# Nanobody design against a Bacteroidota RelE/ParE family toxin

Target, a type II toxin-antitoxin system RelE/ParE family toxin from Bacteroidota: MKREIRLSKRAMQKLDSLLVYLEEEWSTKVKYEFVQKLDKSLKQIQKLPDSFPESEKIRGLRKCVVTKQTTVFYRYSEATIDVVTIFDNRKNPKSLKKETKE

Starting nanobody, numbered sequentially along the chain: QVQLQESGGGLVQPGGSLRLSCAASGRTGRVFGMGWFRQAPGKGREFVASIITIIGITDYTDSVKGRFTISRDNAKNTMYLQMNNLKPEDTATYYCARNDRGGSLRLASNYDHWGQGTQVTVSS

Predicted structure:
Amino acid sequence: MKREIRLSKRAMQKLDSLLVYLEEEWSTKVKYEFVQKLDKSLKQIQKLPDSFPESEKIRGLRKCVVTKQTTVFYRYSEATIDVVTIFDNRKNPKSLKKETKE
Amino acid sequence: QVQLQESGGGLVQPGGSLRLSCAASGRTGRVFGMGWFRQAPGKGREFVASIITIIGITDYTDSVKGRFTISRDNAKNTMYLQMNNLKPEDTATYYCARNDRGGSLRLASNYDHWGQGTQVTVSS
Repeated sequence: MKREIRLSKRAMQKLDSLLVYLEEEWSTKVKYEFVQKLDKSLKQIQKLPDSFPESEKIRGLRKCVVTKQTTVFYRYSEATIDVVTIFDNRKNPKSLKKETKE
Repeated sequence: QVQLQESGGGLVQPGGSLRLSCAASGRTGRVFGMGWFRQAPGKGREFVASIITIIGITDYTDSVKGRFTISRDNAKNTMYLQMNNLKPEDTATYYCARNDRGGSLRLASNYDHWGQGTQVTVSS
């Protein structure tokens, strides 16, 4: 049985910000490569959700390192993979400044 | 208000293909996901496919996996369902829907806006 991948509102917001950042500060190619790596990681979580370590930072969650810079924090049930939040160490004040200029 | 309009339904022979379109119009907000549902006579509305809009992650019911492809053209604000190798059991009214709040995209009750439906009939 294939678990449904769900994104929390917070995870959606963080992903949106990250994708904008990657495209603006790096390139459209870097954004697409990240999305492909994220897709592969989420599929691995669906297949073997208990194969990734529990998070030391956030109790009750497991973590999956997608890239050197990006980690997905999730929990799962029999039916779902719930992506609760995402951490990325590349985001900087320049990206936030661009968001506020609009 | 958001309005959704399906198109592309019709009569097709088994093994054939159709492409459904779902055009969105009206005031837009943040879209978390979009989906296709179908309803055959005498049955409830069932999940067919969904897409998480910002990252393009797709999900499919098992009976259409490998035959149907959901996609979205952000510039046109349009979602598509490419339906290949159609079978008689695919005969149904197909509805597109939009989820603005998150949660499961497999549950029709989680969708905030619905189209009117387009008929797909697979018959020899």

All structures and outcomes here were computed, with each effect judged by how a prediction model scored the interface and nothing measured in the lab.

## D59S

The candidate carrying D59S in CDR2 underperformed the starting design, its parent, by a wide margin in silico. The binder's Asp59 had sat near Glu4, a like charge on a target strand. Serine might have been expected to relieve repulsion, but the complex could no longer be modelled with confidence. The contacts did not explain this, and the change was dropped.

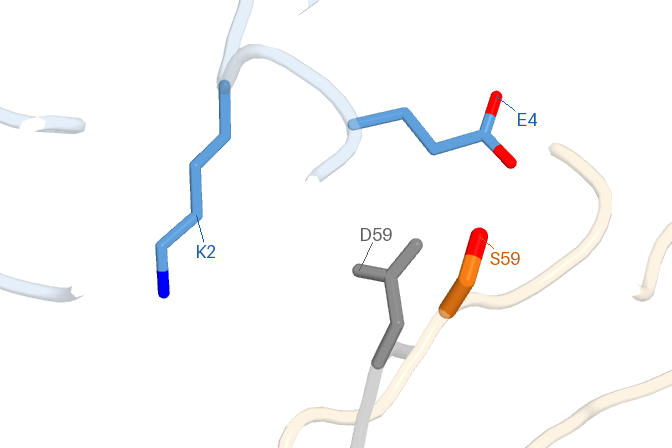
D59S near the target's Lys2 and Glu4, with the old side chain in gray, the new one in orange and target residues in blue. These views use one predicted model apiece and draw its polar contacts as dashes; some don't hold up in repeat predictions, and the text doesn't count them.

## G103L and S104H

Changed together in CDR3, G103L and S104H gave a candidate far inferior by the score. The binder's Gly103 had only grazed the target's Arg6, while Ser104 had hydrogen-bonded to the target's Glu4. With two larger side chains, no reliable binding pose emerged. Crowding against the strand was plausible, but neither change could be blamed separately, and neither was kept.

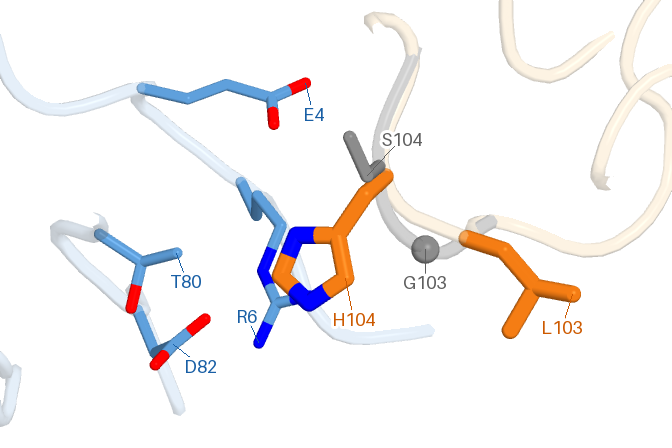
G103L and S104H laid onto the parent's pose, with the target's Glu4, Arg6, Thr80 and Asp82.

## R30L

With R30L in CDR1, the candidate outperformed the parent in silico. The binder's Arg30 had formed a salt bridge with Asp16 on a target helix, whereas leucine lay against both Asp16 and Met12. Exposed salt bridges often contribute little because water competes for the charges, so covering the nonpolar methionine may have been worth more. This candidate became the parent.

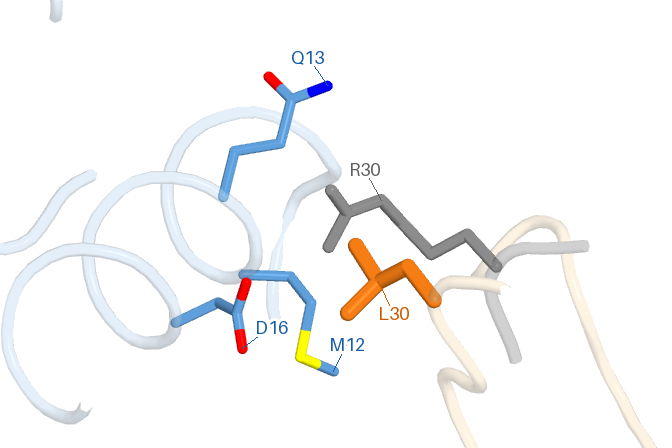
R30L beside the target's Met12, Gln13 and Asp16.

## F32Y

F32Y, also in CDR1, was superior by the score. The binder's Phe32 had rested on the target's Lys9 and Met12. Tyrosine kept the Met12 contact, packed against the target's Leu7 and hydrogen-bonded to that residue's backbone. The added hydroxyl probably anchored the ring to the strand.

Elsewhere, the binder's Ile52 and Ile55 picked up contacts with the target's Leu7, and the target's Asp16 now met Ile54 instead of Leu30. The change was carried forward, joining R30L.

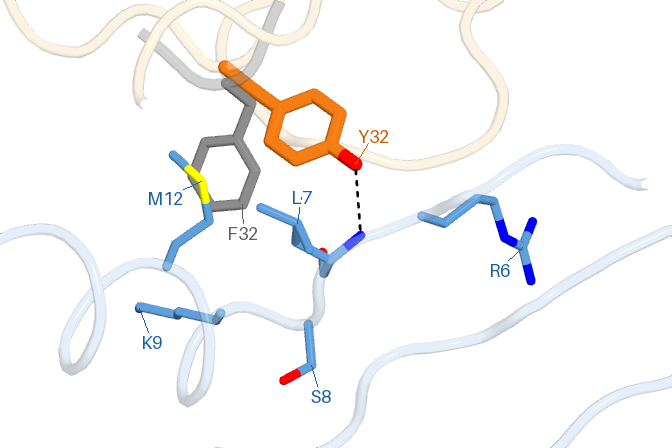
F32Y with the target's Arg6, Leu7, Ser8, Lys9 and Met12.

## T53V

The CDR2 change T53V left the candidate about level with the parent in silico. Neither threonine nor the similarly shaped valine made lasting contact with the target, which fitted the lack of effect. The parent was retained.

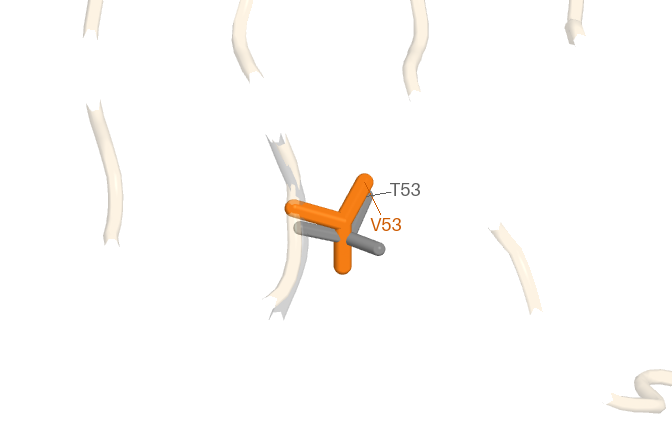
T53V, with no target residue close enough to be drawn.

## R106I

R106I in CDR3 made the candidate much inferior by the score. The binder's Arg106 had lain along the target's Met1 and Glu4 and hydrogen-bonded to the backbone of Lys2. Isoleucine only brushed Glu4, and the binder's Asp59 was no longer close to that residue. A short nonpolar side chain apparently could not replace arginine's reach and hydrogen bonding at the target's N-terminus. Arg106 stayed.

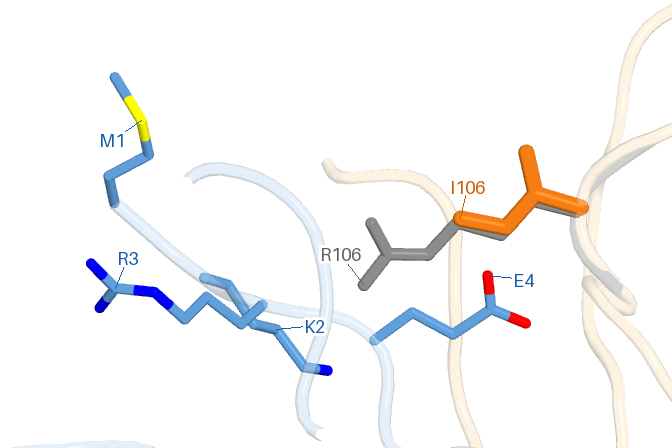
R106I with the target's Met1, Lys2, Arg3 and Glu4.

## D59E and S104R

A candidate combining D59E in CDR2 with S104R in CDR3 underperformed heavily in silico. Both binder positions had faced the target's Glu4, Asp59 as a nearby like charge and Ser104 as a hydrogen-bond partner. Arginine could in principle pair with glutamate, but the prediction settled on no dependable pose. Both side chains had grown, and this candidate could not separate their effects. Both changes were discarded.

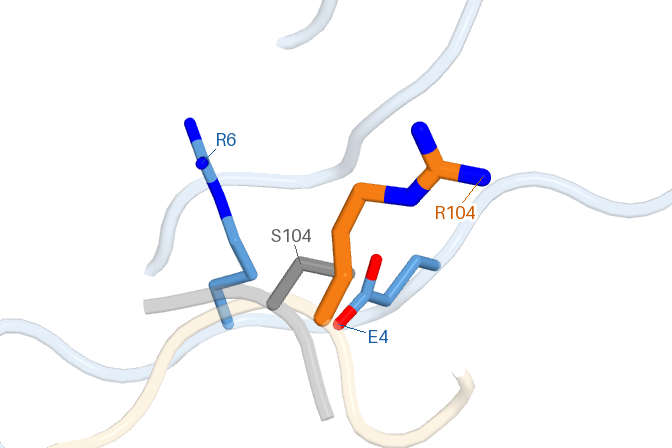
S104R near the target's Glu4 and Arg6.

## T53V and I57L

The CDR2 pair T53V and I57L outperformed the parent in silico. The binder's Val53 again had no steady partner on the target. Ile57 had touched the target's Ile5 on the strand and Leu42 on a helix, while Leu57 kept only Ile5. The binder's Ile55 also lost its contact with the target's Leu7.

Since T53V alone had made little difference to the same parent, I57L was the likelier source of the gain, though it was not tried alone. Leucine's branching may have fitted better against the target's Ile5, but the reduced contacts offered no clear explanation. Both changes entered the new parent.

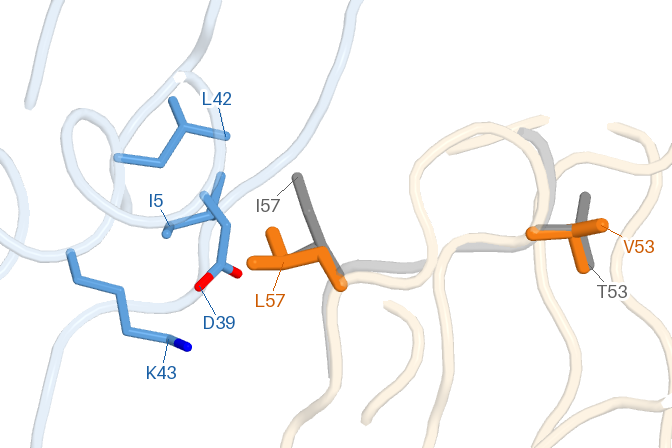
I57L and T53V, with the target's Ile5, Asp39, Leu42 and Lys43.

## I52M

By the score, I52M in CDR2 was far inferior to the parent. Methionine packed against the target's Leu7, as isoleucine had. However, the binder's Ile54 lost the target's Met12, while the binder's Asp62 gained packing and a hydrogen bond to the backbone of the target's Met1. The longer, more flexible side chain may have disturbed how CDR2 sat on the helix. Ile52 was retained.

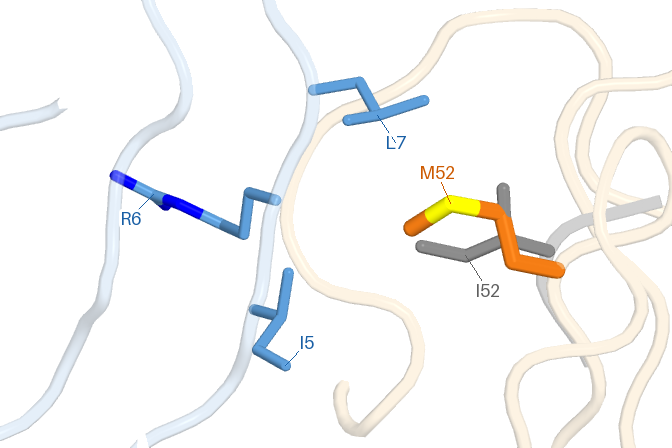
I52M against the target's Ile5, Arg6 and Leu7.

## R101N

R101N in CDR3 performed much like the parent in silico. The binder's Arg101 had made only glancing contact with the target's Lys9, and asparagine made none consistently. The position appeared peripheral, and the change was not adopted.

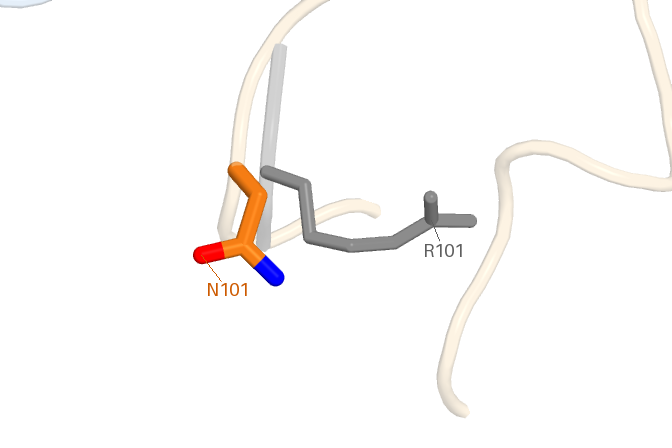
R101N, with no target residue near enough to appear.

## D59T

The candidate with D59T in CDR2 underperformed sharply in silico. Threonine removed the like charge near the target's Glu4 and formed no stable target contact of its own. As with serine, neutralizing this position did not help. The binder's Asp59 may have supported the shape or charge balance of neighboring residues, though its target contacts showed no such role. It remained in the parent.

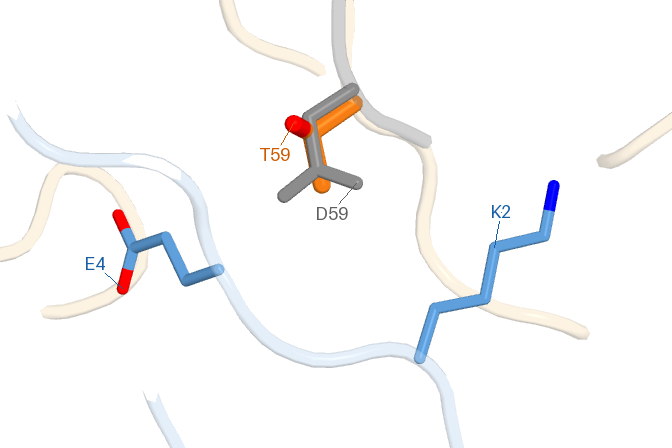
D59T near the target's Lys2 and Glu4.

## L105M

L105M in CDR3 was inferior by the score. The binder's residue 105 hydrogen-bonded through its backbone to the target's Glu4 with either side chain, so the contacts did not account for the decline. Leucine may have supported the loop better than the more flexible methionine, and it was kept.

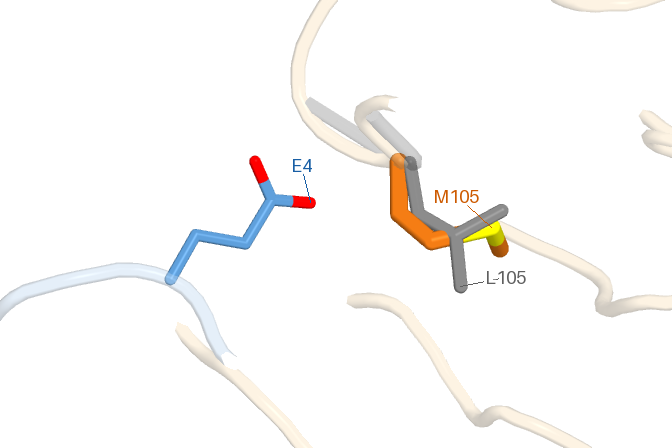
L105M beside the target's Glu4.

## S104R

On its own, S104R in CDR3 greatly underperformed the parent in silico. The binder's Ser104 had hydrogen-bonded to the target's Glu4, and with arginine the binder could not be placed confidently. This suggested that S104R could have sufficed for the earlier decline alongside D59E. Arginine may have been too bulky here, or poorly suited to the target's nearby Arg6. The parent was unchanged.

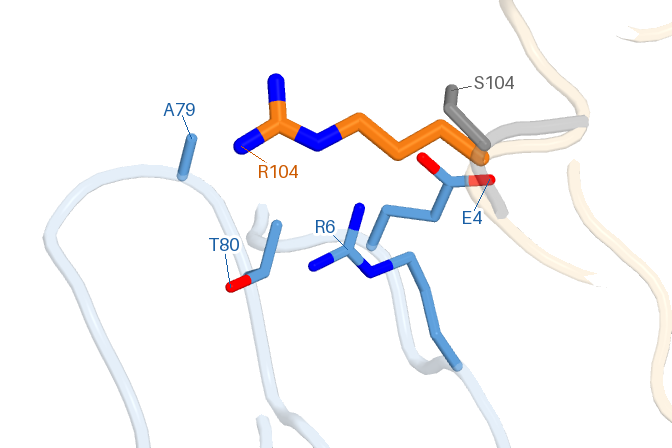
S104R laid onto the parent's pose, with the target's Glu4, Arg6, Ala79 and Thr80.

## Y32F and I54F

Y32F in CDR1 together with I54F in CDR2 was markedly inferior by the score. The binder's Tyr32 had packed on the target's Leu7 and Met12 and bonded to the Leu7 backbone. Ile54 had nestled against Met12, Leu15, Asp16 and Leu19 on the target helix. The candidate yielded no trustworthy pose.

Earlier designs had docked with Phe32, which cast suspicion on the bulk of Phe54, but the lost hydroxyl could also have contributed. Neither change was carried forward.

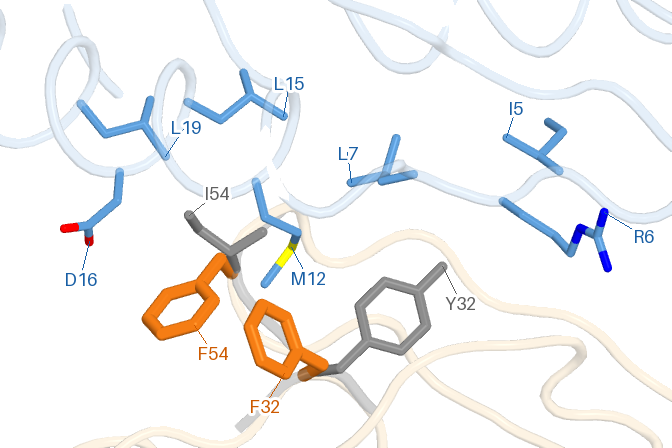
Y32F and I54F laid onto the parent's pose, with the target's Ile5, Arg6, Leu7, Met12, Leu15, Asp16 and Leu19.

## S104G

With S104G in CDR3, the candidate underperformed by a large margin in silico. Glycine lost serine's hydrogen bond to the target's Glu4 and only skimmed Glu4 and Arg6. The binder's Arg106 also lost its bond to the target's Lys2 backbone. Since both smaller and larger residues had fared poorly, position 104 seemed to need serine's combination of compactness and a hydroxyl. Ser104 stayed.

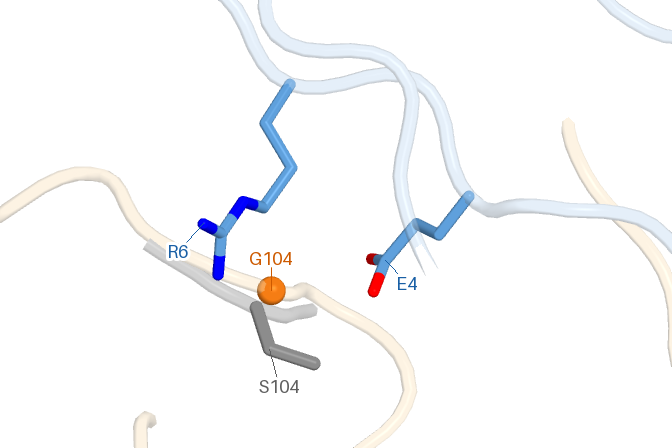
S104G with the target's Glu4 and Arg6.

## Y32L

Y32L in CDR1 proved inferior by the score. Leucine lost tyrosine's hydrogen bond and packing at the target's Leu7 and scarcely reached Met12. The binder shifted, so that its Leu30 backbone bonded to the target's Asp16 and its Val31 met the target's Met12 and Leu15. Meanwhile, the binder's Ile54 came away from Met12, Leu15 and Asp16. Tyrosine's ring and hydroxyl probably helped fix the binder's orientation, and Tyr32 was kept.

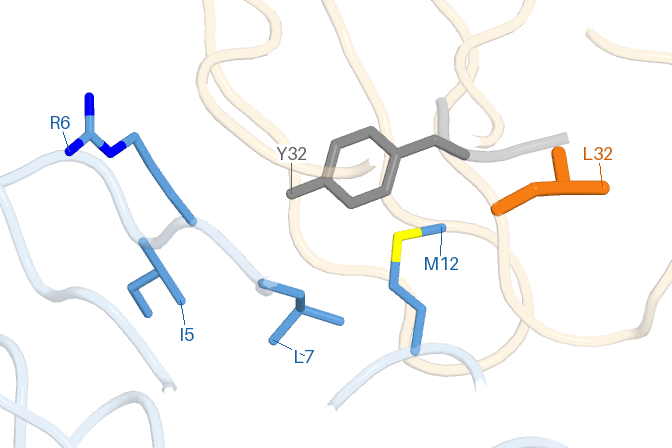
Y32L with the target's Ile5, Arg6, Leu7 and Met12.

## Final design

The best design carried R30L, F32Y, T53V and I57L. It far outperformed the starting nanobody in silico, and its interface was predicted with confidence.

Final sequence: QVQLQESGGGLVQPGGSLRLSCAASGRTGLVYGMGWFRQAPGKGREFVASIIVIIGLTDYTDSVKGRFTISRDNAKNTMYLQMNNLKPEDTATYYCARNDRGGSLRLASNYDHWGQGTQVTVSS

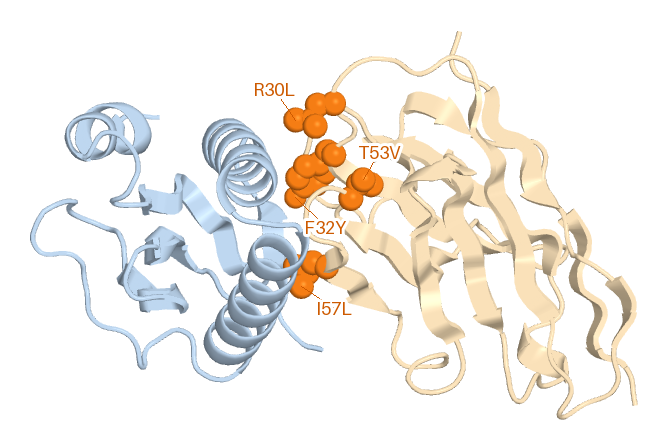
The whole final complex, with the target in pale blue, the binder in pale orange and side chains that differ from the start as orange spheres.

## What the predictions favored

On the target's helices and adjoining strand, the predictions favored nonpolar, mostly branched side chains. The binder's Ile52 covered the target's Leu7, Ile54 covered Met12, Leu15, Asp16 and Leu19, Ile55 met Leu15 and Leu38, and Leu57 met Ile5. At binder position 32, tyrosine was preferred to phenylalanine or leucine, combining packing with a bond to the target's Leu7 backbone. Leucine was preferred to arginine at position 30, although it had no steady target contact in the final model.

At the target's N-terminus, the predictions favored hydrogen bonding from CDR3: a small hydroxyl-bearing Ser104 and the Leu105 backbone to the target's Glu4, and a long Arg106 to the target's Lys2 backbone. Binder positions 53 and 101 tolerated the changes tried.

The changes to avoid, by these predictions, were methionine at binder positions 52 or 105, isoleucine at 106, glycine or a bulky residue at 104, and possibly an aromatic ring at 54. Replacing the binder's Asp59 with serine or threonine was also strongly disfavored, despite the like charge of the target's Glu4 beside it.